The target was a bacterial UBP-type domain-containing protein: MAAADRPRTPPECGHLDQARPVDPTSPDSCPACLAAGDSWVHLRVCQTCGHVGCCDSSKNRHATAHFRTSGHPLIRSFEPGEGWWWCYQDELLFEIEGTPPARAT

Starting antibody Fv (heavy and light chains prefixed H: and L:, each numbered sequentially): VH: QVQLVQSGAEVKKPGASVKVSCKAFGYTFTHSSIHWVRQAPGQGLEWVGWIKPRGGNTNYAQKFQGRVTMTRDTSISTAYMELSRLRSDDTAVYYCARKENGSPGIDIWGQGTMVTVSS VL: DIQMTQSPSSVSASVGDRVTIACRASESVDSLLNWYQQRPGKAPQLLIYAASTLQSGVPSRFSGSGSGTDFTLTINSLQPEDFATYYCQQLYSTPYTFGGGTKLEIK

Computed backbone of the complex, before any changes:
């Protein structure tokens, strides 16, 4: 990783090596919520496998459930234009400068 | 409904300590951080620090290091902030506020606790 | 510590006006910037998080933009309830500092 590409995020996240290019499991929905006939508030995308699930303000909290079953610690916001990341294991919020949002506006 | 309810106003003399409580309702207390923010009369907002209820880890602004202690009791979903060696310029409204894990927003604020330090 | 500078410190405006408030960070905070509204005697309320995302329940006349060091809160078509003090806050690194505030007063 070149110095110019290094994010200005806190150095404490020890799980960035688990981030990969991912294919989101949905372009604009929480599939588990749709299957249950429920709605969501906001979407998150797993940066290890591309699972799209609903946030903790939602009834079902599918993104957190995915972390608990898969162990994949890293998510990004899947709301259009948002660039922030969350690490469940380190409980850390950050951005990586120069990376586009996971979902365009 | 999600809310934070703080303890009542306090009047203290210089040199004393104050402990403000912040009880959480309607959400999973351990899936968040609690931030403490103060506001002196007629002044802006000043970040004091945070506590993560799940481990009890804290982070304090340097200005308060050595005088502030943040704790919590997860069995009653309550956070505490104690400020010691009070002086007149600690007179302020003290707010607790929630930041949910997995979100950048500090979205739920307590009603505030006025702490007055006067001789 | 990252210093947050708001401008103007106060502004007078009329109902129906468009108002723009600026917030500048002393170093880049990426997009990790929140905006709050505080009415007199009340706790702050979150308006916008991550620079541009409206908090649930916030009217669409509020918008935010910017990244890095320069951020803007815009209020279109002011309403009587919008006369308040507005604060920005960076959440990039602790201490999570606030701007000095912008008081919006009725003209």
């Amino acid at each position: 990783m070149a110095a110019a590409d290094r994010p200005r995020t806190p150095p404490e996240c020890g799980h960035l090596d688990q981030a990969r290019p991912v294919d989101p499991t949905s372009p604009d929905s929480c599939p588990a919520c749709l299957a249950a006939g429920d709605s969501w508030v906001h979407l998150r995308v797993c940066q290890t496998c591309g699972h799209v699930g609903c946030c903790d303000s939602s009834k079902n909290r599918h993104a957190t459930a995915h972390f608990r079953t898969s162990g994949h610690p890293l998510i990004r916001s899947f709301e259009p234009g948002e660039g922030w990341w969350w690490c469940y294991q380190d409980e850390l919020l950050f951005e990586i400068e120069g990376t586009p949002p996971a979902r365009a506006t | 409904q999600v809310q934070l309810v703080q303890s009542g106003a306090e009047v203290k003399k210089p040199g004393a300590s104050v402990k403000v409580s912040c009880k959480a309702f309607g959400y999973t207390f351990t899936h968040s951080s609690i931030h403490w923010v103060r506001q002196a009369p007629g002044q802006g907002l000043e970040w004091v620090g945070w506590i993560k209820p799940r481990g009890g880890n804290t982070n304090y602004a340097q200005k308060f290091q050595g005088r502030v202690t943040m704790t919590r009791d997860t069995s009653i979903s309550t956070a505490y902030m104690e400020l010691s060696r009070l002086r007149s310029d600690d007179t302020a409204v003290y707010y607790c506020a929630r930041k949910e894990n997995g979100s950048p927003g500090i979205d739920i604020w307590g009603q505030g606790t006025m702490v007055t330090v006067s001789s | 510590d990252i210093q947050m500078t708001q401008s103007p410190s106060s502004v007078s405006a009329s109902v129906g006006d468009r108002v723009t408030i600026a917030c500048r960070a002393s170093e880049s905070v990426d997009s990790l910037l929140n905006w709050y509204q505080q009415r007199p005697g009340k706790a702050p309320q979150l308006l916008i998080y991550a620079a541009s995302t409206l908090q649930s329940g916030v009217p669409s006349r509020f918008s935010g933009s910017g990244s890095g060091t320069d951020f803007t809160l815009t209020i279109n078509s002011l309403q009587p309830e919008d006369f308040a003090t507005y604060y920005c806050q960076q959440l990039y690194s602790t201490p999570y500092t606030f701007g000095g505030g912008t008081k919006l007063e009725i003209k």

All structures and changes in binding described here were computed predictions, and none was checked by experiment.

Step 1 introduced L:Thr53Ser in CDR-L2, and predicted affinity was much higher. The threonine had rested against target Glu82 and hydrogen-bonded to it; serine kept the bond without the packing. New hydrogen bonds linked L:Tyr49 to target Glu82, H:Ser103 to target Arg44 and H:Thr28 to target Arg61. Removing the methyl group while keeping the hydroxyl may have let the surrounding loops settle more favorably. This variant became the baseline.

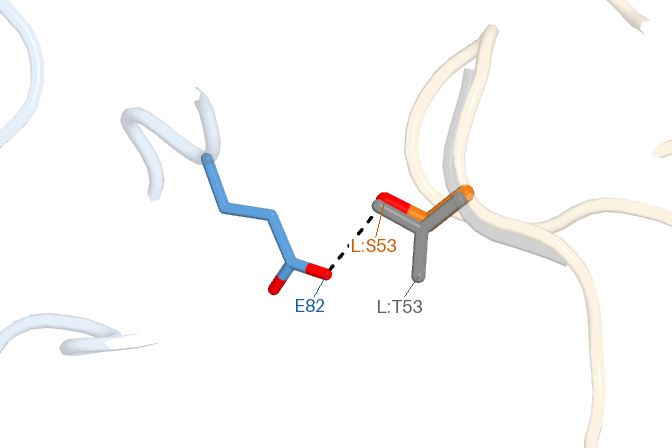
L:Thr53Ser beside target Glu82, with the old side chain in gray, the new one in orange and target residues in blue. Dashes in these pictures mark polar contacts in a single prediction; the discussion ignores those that don't recur across predictions.

Step 2, H:Gly102Asp/H:Pro104Gln/L:Ser53Asp, was expected to hurt considerably and was not retained. In CDR-H3, the H:Gly102 backbone had hydrogen-bonded to target Arg44, and H:Pro104 had lain against target Trp84 and Leu93. The variant could not be placed reliably, so its contacts were unknown. Plausibly, polar glutamine suited the hydrophobic patch poorly, and L:Asp53 put a negative charge where serine had bonded to target Glu82.

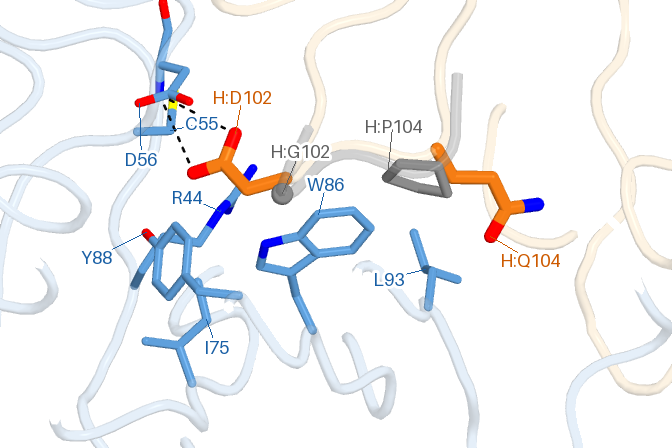
H:Gly102Asp/H:Pro104Gln with target Arg44, Asp56, Trp86 and Leu93.

In step 3, H:Lys52Tyr/H:Asn101Leu/L:Asp30Glu was predicted to diminish binding sharply, leaving the baseline unchanged. H:Lys52 in CDR-H2 had hydrogen-bonded to the backbone of target Glu91, and H:Asn101 had contacted target Trp86. L:Asp30 in CDR-L1 had formed a salt bridge with target Arg8 while lying near the similarly charged target Glu95. No dependable model of the complex emerged, and the loss could not be assigned to any one substitution.

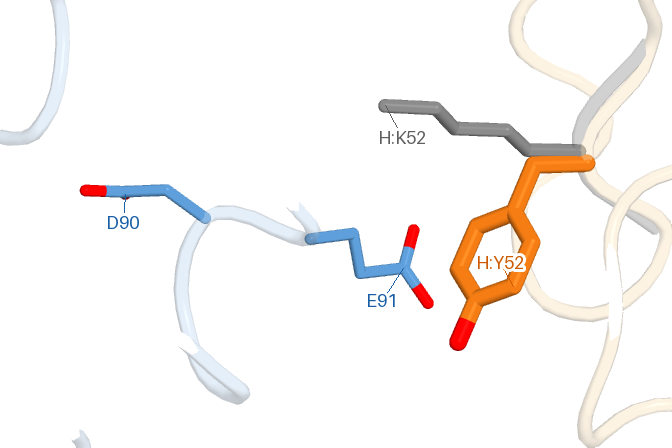
H:Lys52Tyr laid onto the earlier design's pose, beside target Asp90 and Glu91.

With H:His31Arg/H:Ser103Gly/L:Asp30Tyr in step 4, the modelled interface improved. L:Tyr30 gave up the salt bridge to target Arg8 but met target Glu95 with a neutral side chain, probably relieving repulsion. In CDR-H1, H:Arg31 replaced a hydrogen bond to target Arg68 with packing, despite their like charges, and H:Gly103 lost the serine's bond to target Arg44. The pose shifted: H:Arg54 bonded to the backbone of target Gln89, and H:Lys99 replaced H:Asn101 against target Trp86. All three substitutions entered the baseline.

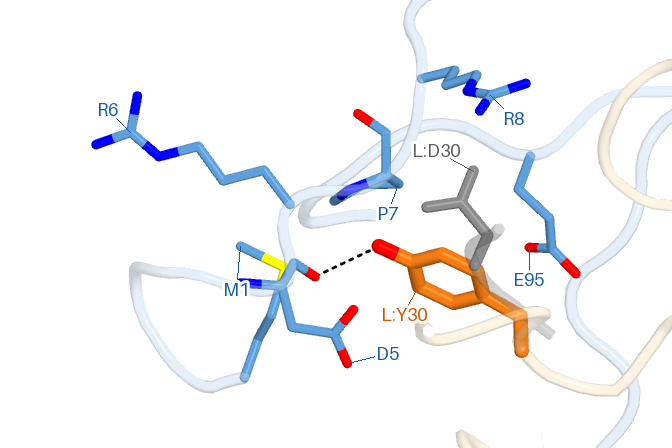
L:Asp30Tyr with target Arg6, Pro7, Arg8 and Glu95.

Step 5 combined H:Gly103Ile/L:Ala50Asn/L:Gln55Arg and was expected to reduce affinity greatly. H:Gly103 had only grazed target Arg44 and Trp84, while in CDR-L2, L:Ala50 had sat against target Glu82 and L:Gln55 had just reached target Ser57. Every replacement was larger, so crowding was a possible cause, although the variant's position was too uncertain to show it. The set was discarded.

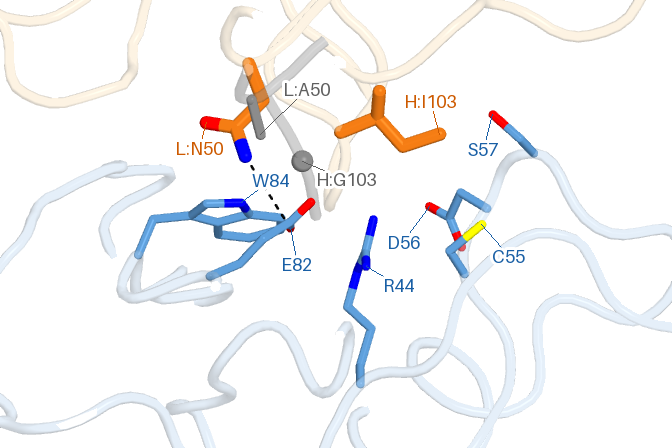
H:Gly103Ile/L:Ala50Asn with target Arg44, Ser57, Glu82 and Trp84.

For step 6, H:Arg54Phe/H:Pro104Met/L:Ser28Asn, predicted affinity was lower. Phenylalanine lost the CDR-H2 arginine's salt bridge to target Glu91 and its hydrogen bond to the target Gln89 backbone. Methionine preserved the proline's contact with target Trp84 and Leu93, and L:Asn28 brushed target Glu97 where serine had lacked a steady partner. The missing charge pair seemed the likeliest cost, but it was not tested alone and the pose also moved. The baseline stood.

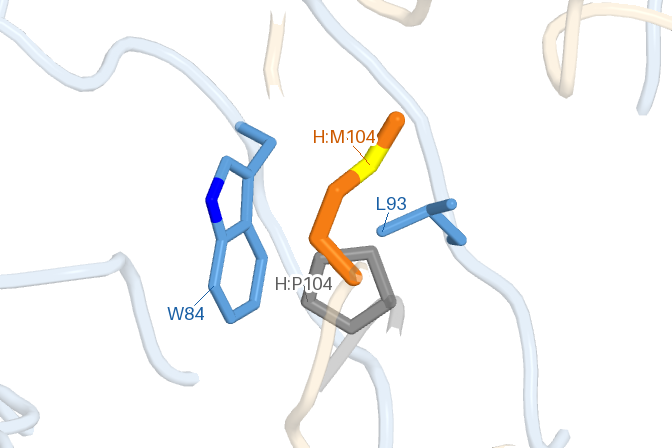
H:Pro104Met with target Trp84 and Leu93.

Step 7 made the single reversion H:Gly103Ser, and the modelled interface deteriorated markedly. Both residues made only faint contact with target Arg44 and Trp84, so local contacts did not explain the result. Elsewhere, H:Glu100 lost its bond to the backbone of target Asp56 and approached that residue's negative charge, while H:Arg31 came near the positive target Arg61. Glycine may have allowed a loop conformation that suited this particular background, and it was kept.

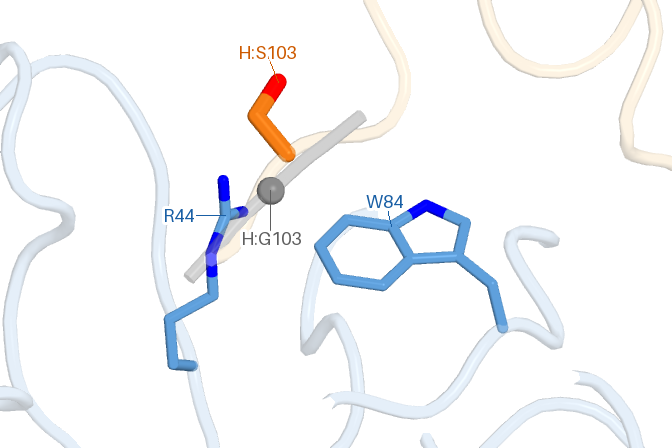
H:Gly103Ser with target Arg44 and Trp84.

Step 8, H:Lys52Glu/L:Ser31Asn/L:Ser56Trp, was predicted to diminish binding severely and was dropped. H:Lys52 had hydrogen-bonded to the backbone of target Asp90 and Glu91, L:Ser31 had skimmed target residues including Trp84 and Glu95, and L:Ser56 had abutted target Val41. No trustworthy binding geometry was obtained. Charge reversal was a reasonable suspect, since glutamate could not donate the lysine's hydrogen bonds and would face an acidic loop.

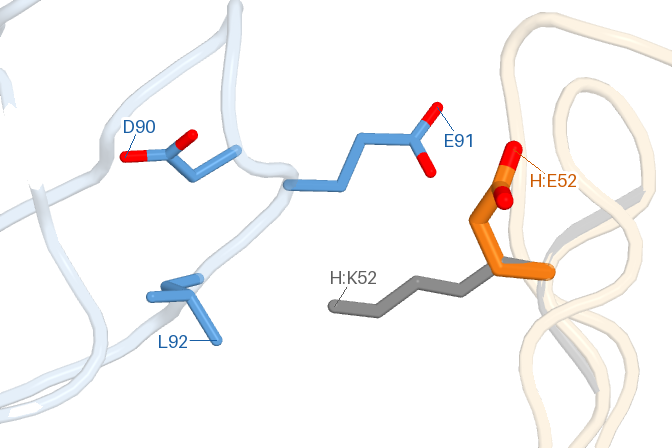
H:Lys52Glu laid onto the earlier design's pose, beside target Asp90, Glu91 and Leu92.

In step 9, H:Gly103Asp alone was expected to reduce affinity. Aspartate turned the glycine's marginal contact with target Arg44 into a salt bridge, and H:Asn101 gained contacts with target Trp86 and Glu91. However, H:Arg54 lost its bond to the target Gln89 backbone and its packing against target Glu91, and H:Arg31 no longer rested on target Arg68. The new charge pair apparently did not repay the rearrangement around it, and the baseline retained glycine.

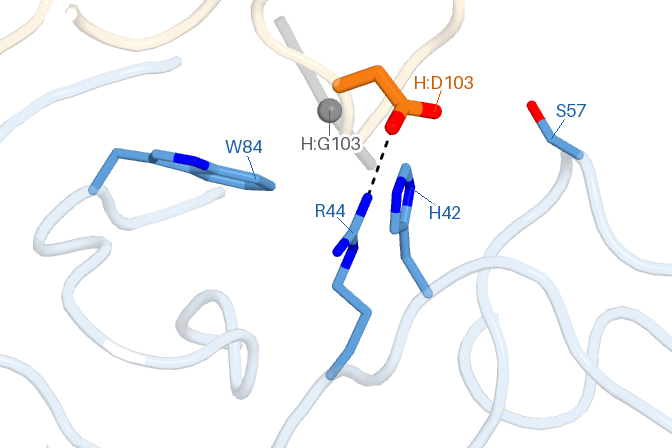
H:Gly103Asp with target His42, Arg44, Ser57 and Trp84.

Step 10 tested H:Arg54Phe/H:Glu100Asp/L:Tyr30Phe, for which predicted affinity was far lower. H:Glu100 had hydrogen-bonded to target Ser57 and the backbone of target Asp56, and the shorter aspartate might have fallen short of them. The arginine that paired with target Glu91 was again removed, as was the hydroxyl of the ring lying against target Glu95. Without a reliable model these effects could not be separated, and none of the substitutions was kept.

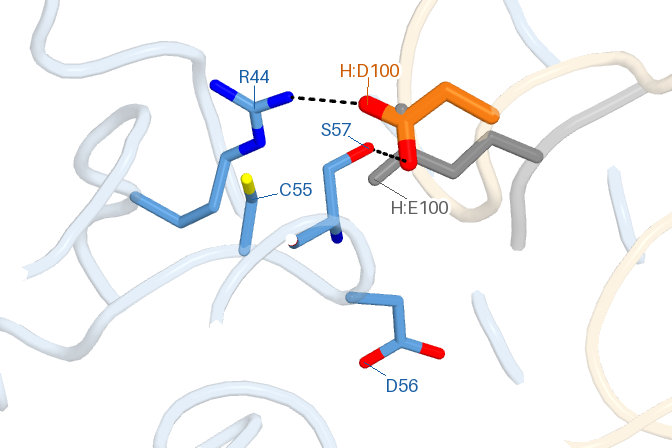
H:Glu100Asp with target Arg44, Cys55, Asp56 and Ser57.

Step 11, H:Lys99Asp/L:Tyr30Ser/L:Leu32Phe, was expected to hurt substantially. H:Asp99 lost the lysine's contact with target Trp86 and found no stable partner. L:Ser30 exchanged packing for a hydrogen bond at target Glu95, and L:Phe32 reached target Phe94 in place of Trp84. In the shifted pose, H:Glu100 gained a salt bridge to target Arg44, but H:Arg54 lost contacts with target Gln89 and Glu91. The added polar interactions seemingly did not offset these losses, and the baseline was unchanged.

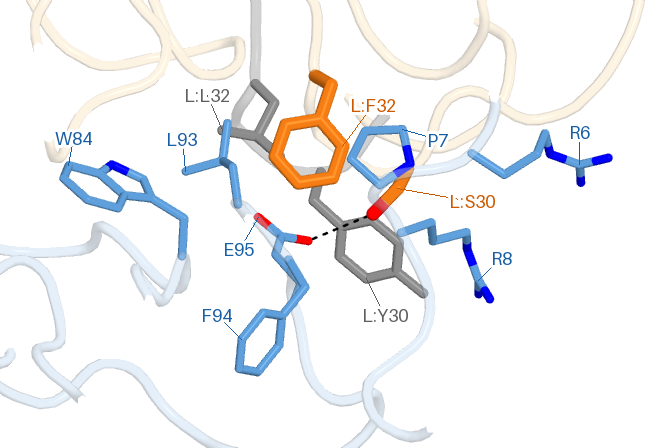
L:Tyr30Ser/L:Leu32Phe with target Arg8, Trp84, Leu93, Phe94 and Glu95.

With H:Asp107Ser/L:Ser52Val/L:Tyr92Phe in step 12, the modelled interface deteriorated strongly. The first two substitutions removed slight contacts with target Ser57 and Glu82, respectively. In CDR-L3, L:Tyr92 had leaned on target Glu95, whereas phenylalanine merely grazed target Arg8. L:Ser31 gained a backbone hydrogen bond to target Glu95, but H:Arg31 and H:Arg54 both lost contacts, suggesting that peripheral residues helped to orient the Fv. The variant was set aside.

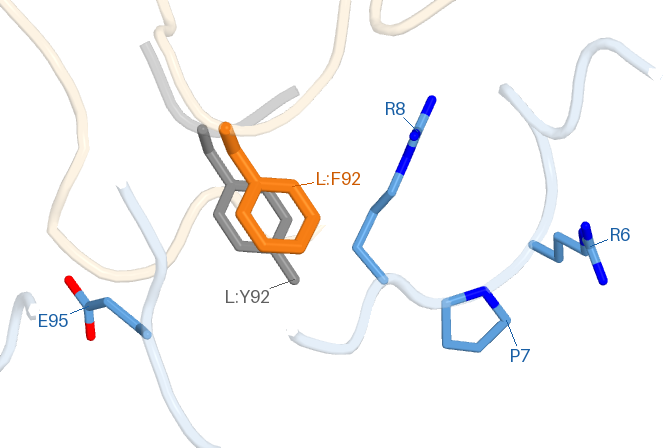
L:Tyr92Phe with target Arg6, Pro7, Arg8 and Glu95.

Step 13, H:Lys99Gln/H:Gly103Ser/L:Tyr30Leu, was expected to enhance affinity. Where tyrosine had packed only against target Glu95, L:Leu30 lay along target Glu95, Ile96 and Glu97, and the neighboring L:Ser31 gained a backbone hydrogen bond to target Glu95. As the pose shifted, H:Gln99 left target Trp86 to H:Asn101 and only brushed target Leu93, while H:Ser103 lightly touched target Trp84 and Leu93. Since H:Gly103Ser alone had been strongly unfavorable in step 7, its companions presumably outweighed or removed its cost, perhaps through the leucine's broader contact. This variant became the baseline.

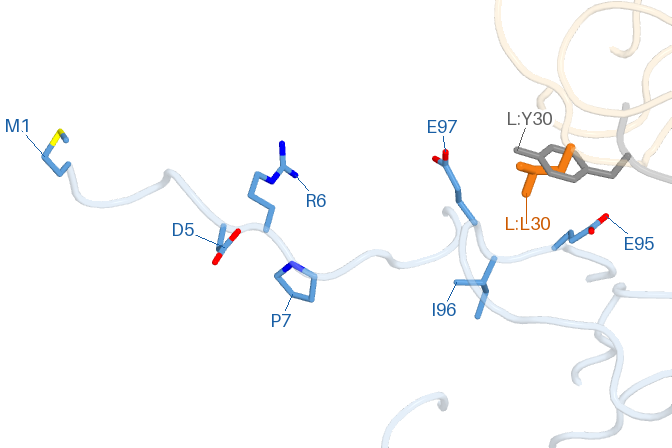
L:Tyr30Leu with target Pro7, Glu95, Ile96 and Glu97.

In step 14, H:Arg31Tyr/H:Glu100Leu/L:Leu32Lys was predicted to diminish binding greatly. H:Tyr31 removed a positive charge near target Arg61 and Arg68 and hydrogen-bonded to the latter, which looked favorable. However, H:Leu100 traded the hydrogen bond to target Ser57 for nonpolar contact with the polar target Asp56 and Ser57. L:Lys32 bonded to the target Leu93 backbone but lost the leucine's contact with target Glu95, and L:Leu30 and L:Ser31 also lost contacts. Mismatched polarity at H:100 or L:32 may have dominated, and the baseline was retained.

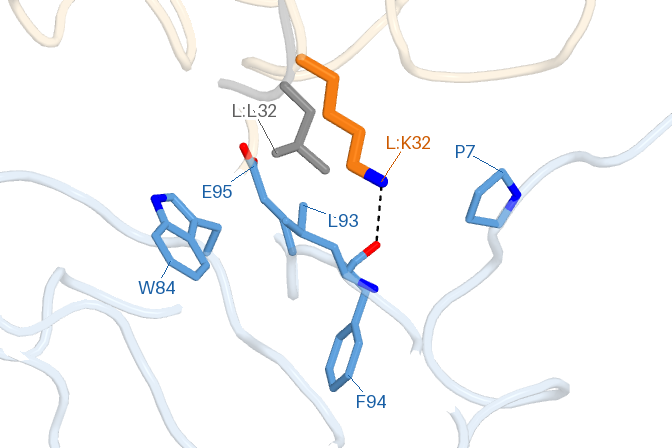
L:Leu32Lys with target Trp84, Leu93, Phe94 and Glu95.

Step 15 introduced H:Pro104Leu/L:Ser53Tyr/L:Tyr92Asn, and predicted affinity was much lower. H:Pro104 had covered target Trp84 and Leu93, L:Ser53 had hydrogen-bonded to target Glu82, and L:Tyr92 had made slight contact with target Glu95. The variant's placement was too uncertain to interpret. A penalty for bulk at L:53 would agree with step 1, although losing the proline could also have loosened CDR-H3. These substitutions were not adopted.

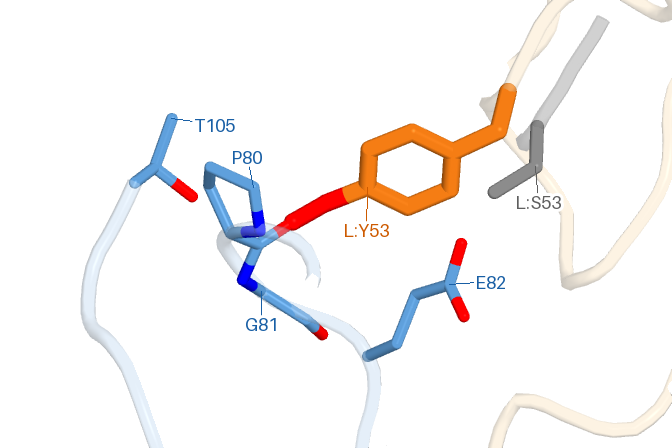
L:Ser53Tyr with target Pro80, Gly81, Glu82 and Thr105.

The best design overall came from step 13 and differed from the start by H:His31Arg/H:Lys99Gln/L:Asp30Leu/L:Thr53Ser. It had a confidently modelled interface and far higher predicted affinity than the starting Fv.

Its sequence was: VH: QVQLVQSGAEVKKPGASVKVSCKAFGYTFTRSSIHWVRQAPGQGLEWVGWIKPRGGNTNYAQKFQGRVTMTRDTSISTAYMELSRLRSDDTAVYYCARQENGSPGIDIWGQGTMVTVSS VL: DIQMTQSPSSVSASVGDRVTIACRASESVLSLLNWYQQRPGKAPQLLIYAASSLQSGVPSRFSGSGSGTDFTLTINSLQPEDFATYYCQQLYSTPYTFGGGTKLEIK

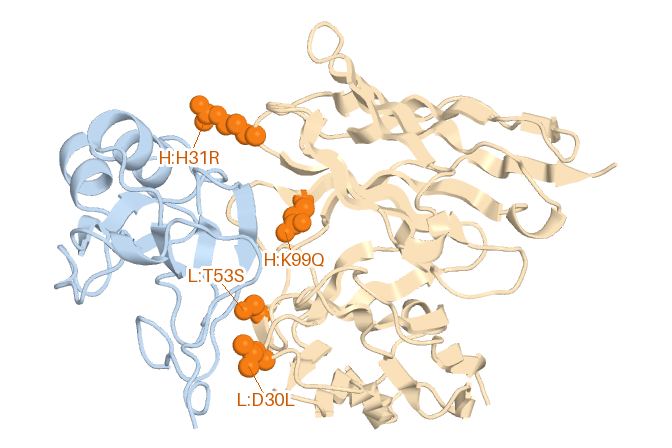
The whole final complex, with the target in pale blue, the binder in pale orange and side chains that differ from the start as orange spheres.

Taken together, the predictions favored a binder that met the acidic target Glu91 with positive side chains, H:Lys52 and H:Arg54, and covered the hydrophobic target Trp84, Leu93 and Phe94 with compact nonpolar ones, H:Pro104 and L:Leu32. CDR-H3 also carried the interface through H:Glu100 at target Ser57, H:Asn101 at target Trp86 and the H:Gly102 backbone at target Arg44. Along target Glu95 to Glu97, the preferred arrangement was an uncharged packing residue, L:Leu30, beside the hydrogen-bonding L:Ser31. The clearest individual gain came from a small hydroxyl side chain, L:Ser53, facing target Glu82.

The predictions disfavored variants that removed the positive charges in CDR-H2, shortened H:Glu100 or made it nonpolar, put an aromatic or charged residue at L:32, or placed bulk or negative charge at L:53, although each of these changes came with others. The best residue at H:103 appeared to depend on the surrounding sequence, and even a new salt bridge there was not favored when contacts elsewhere were lost.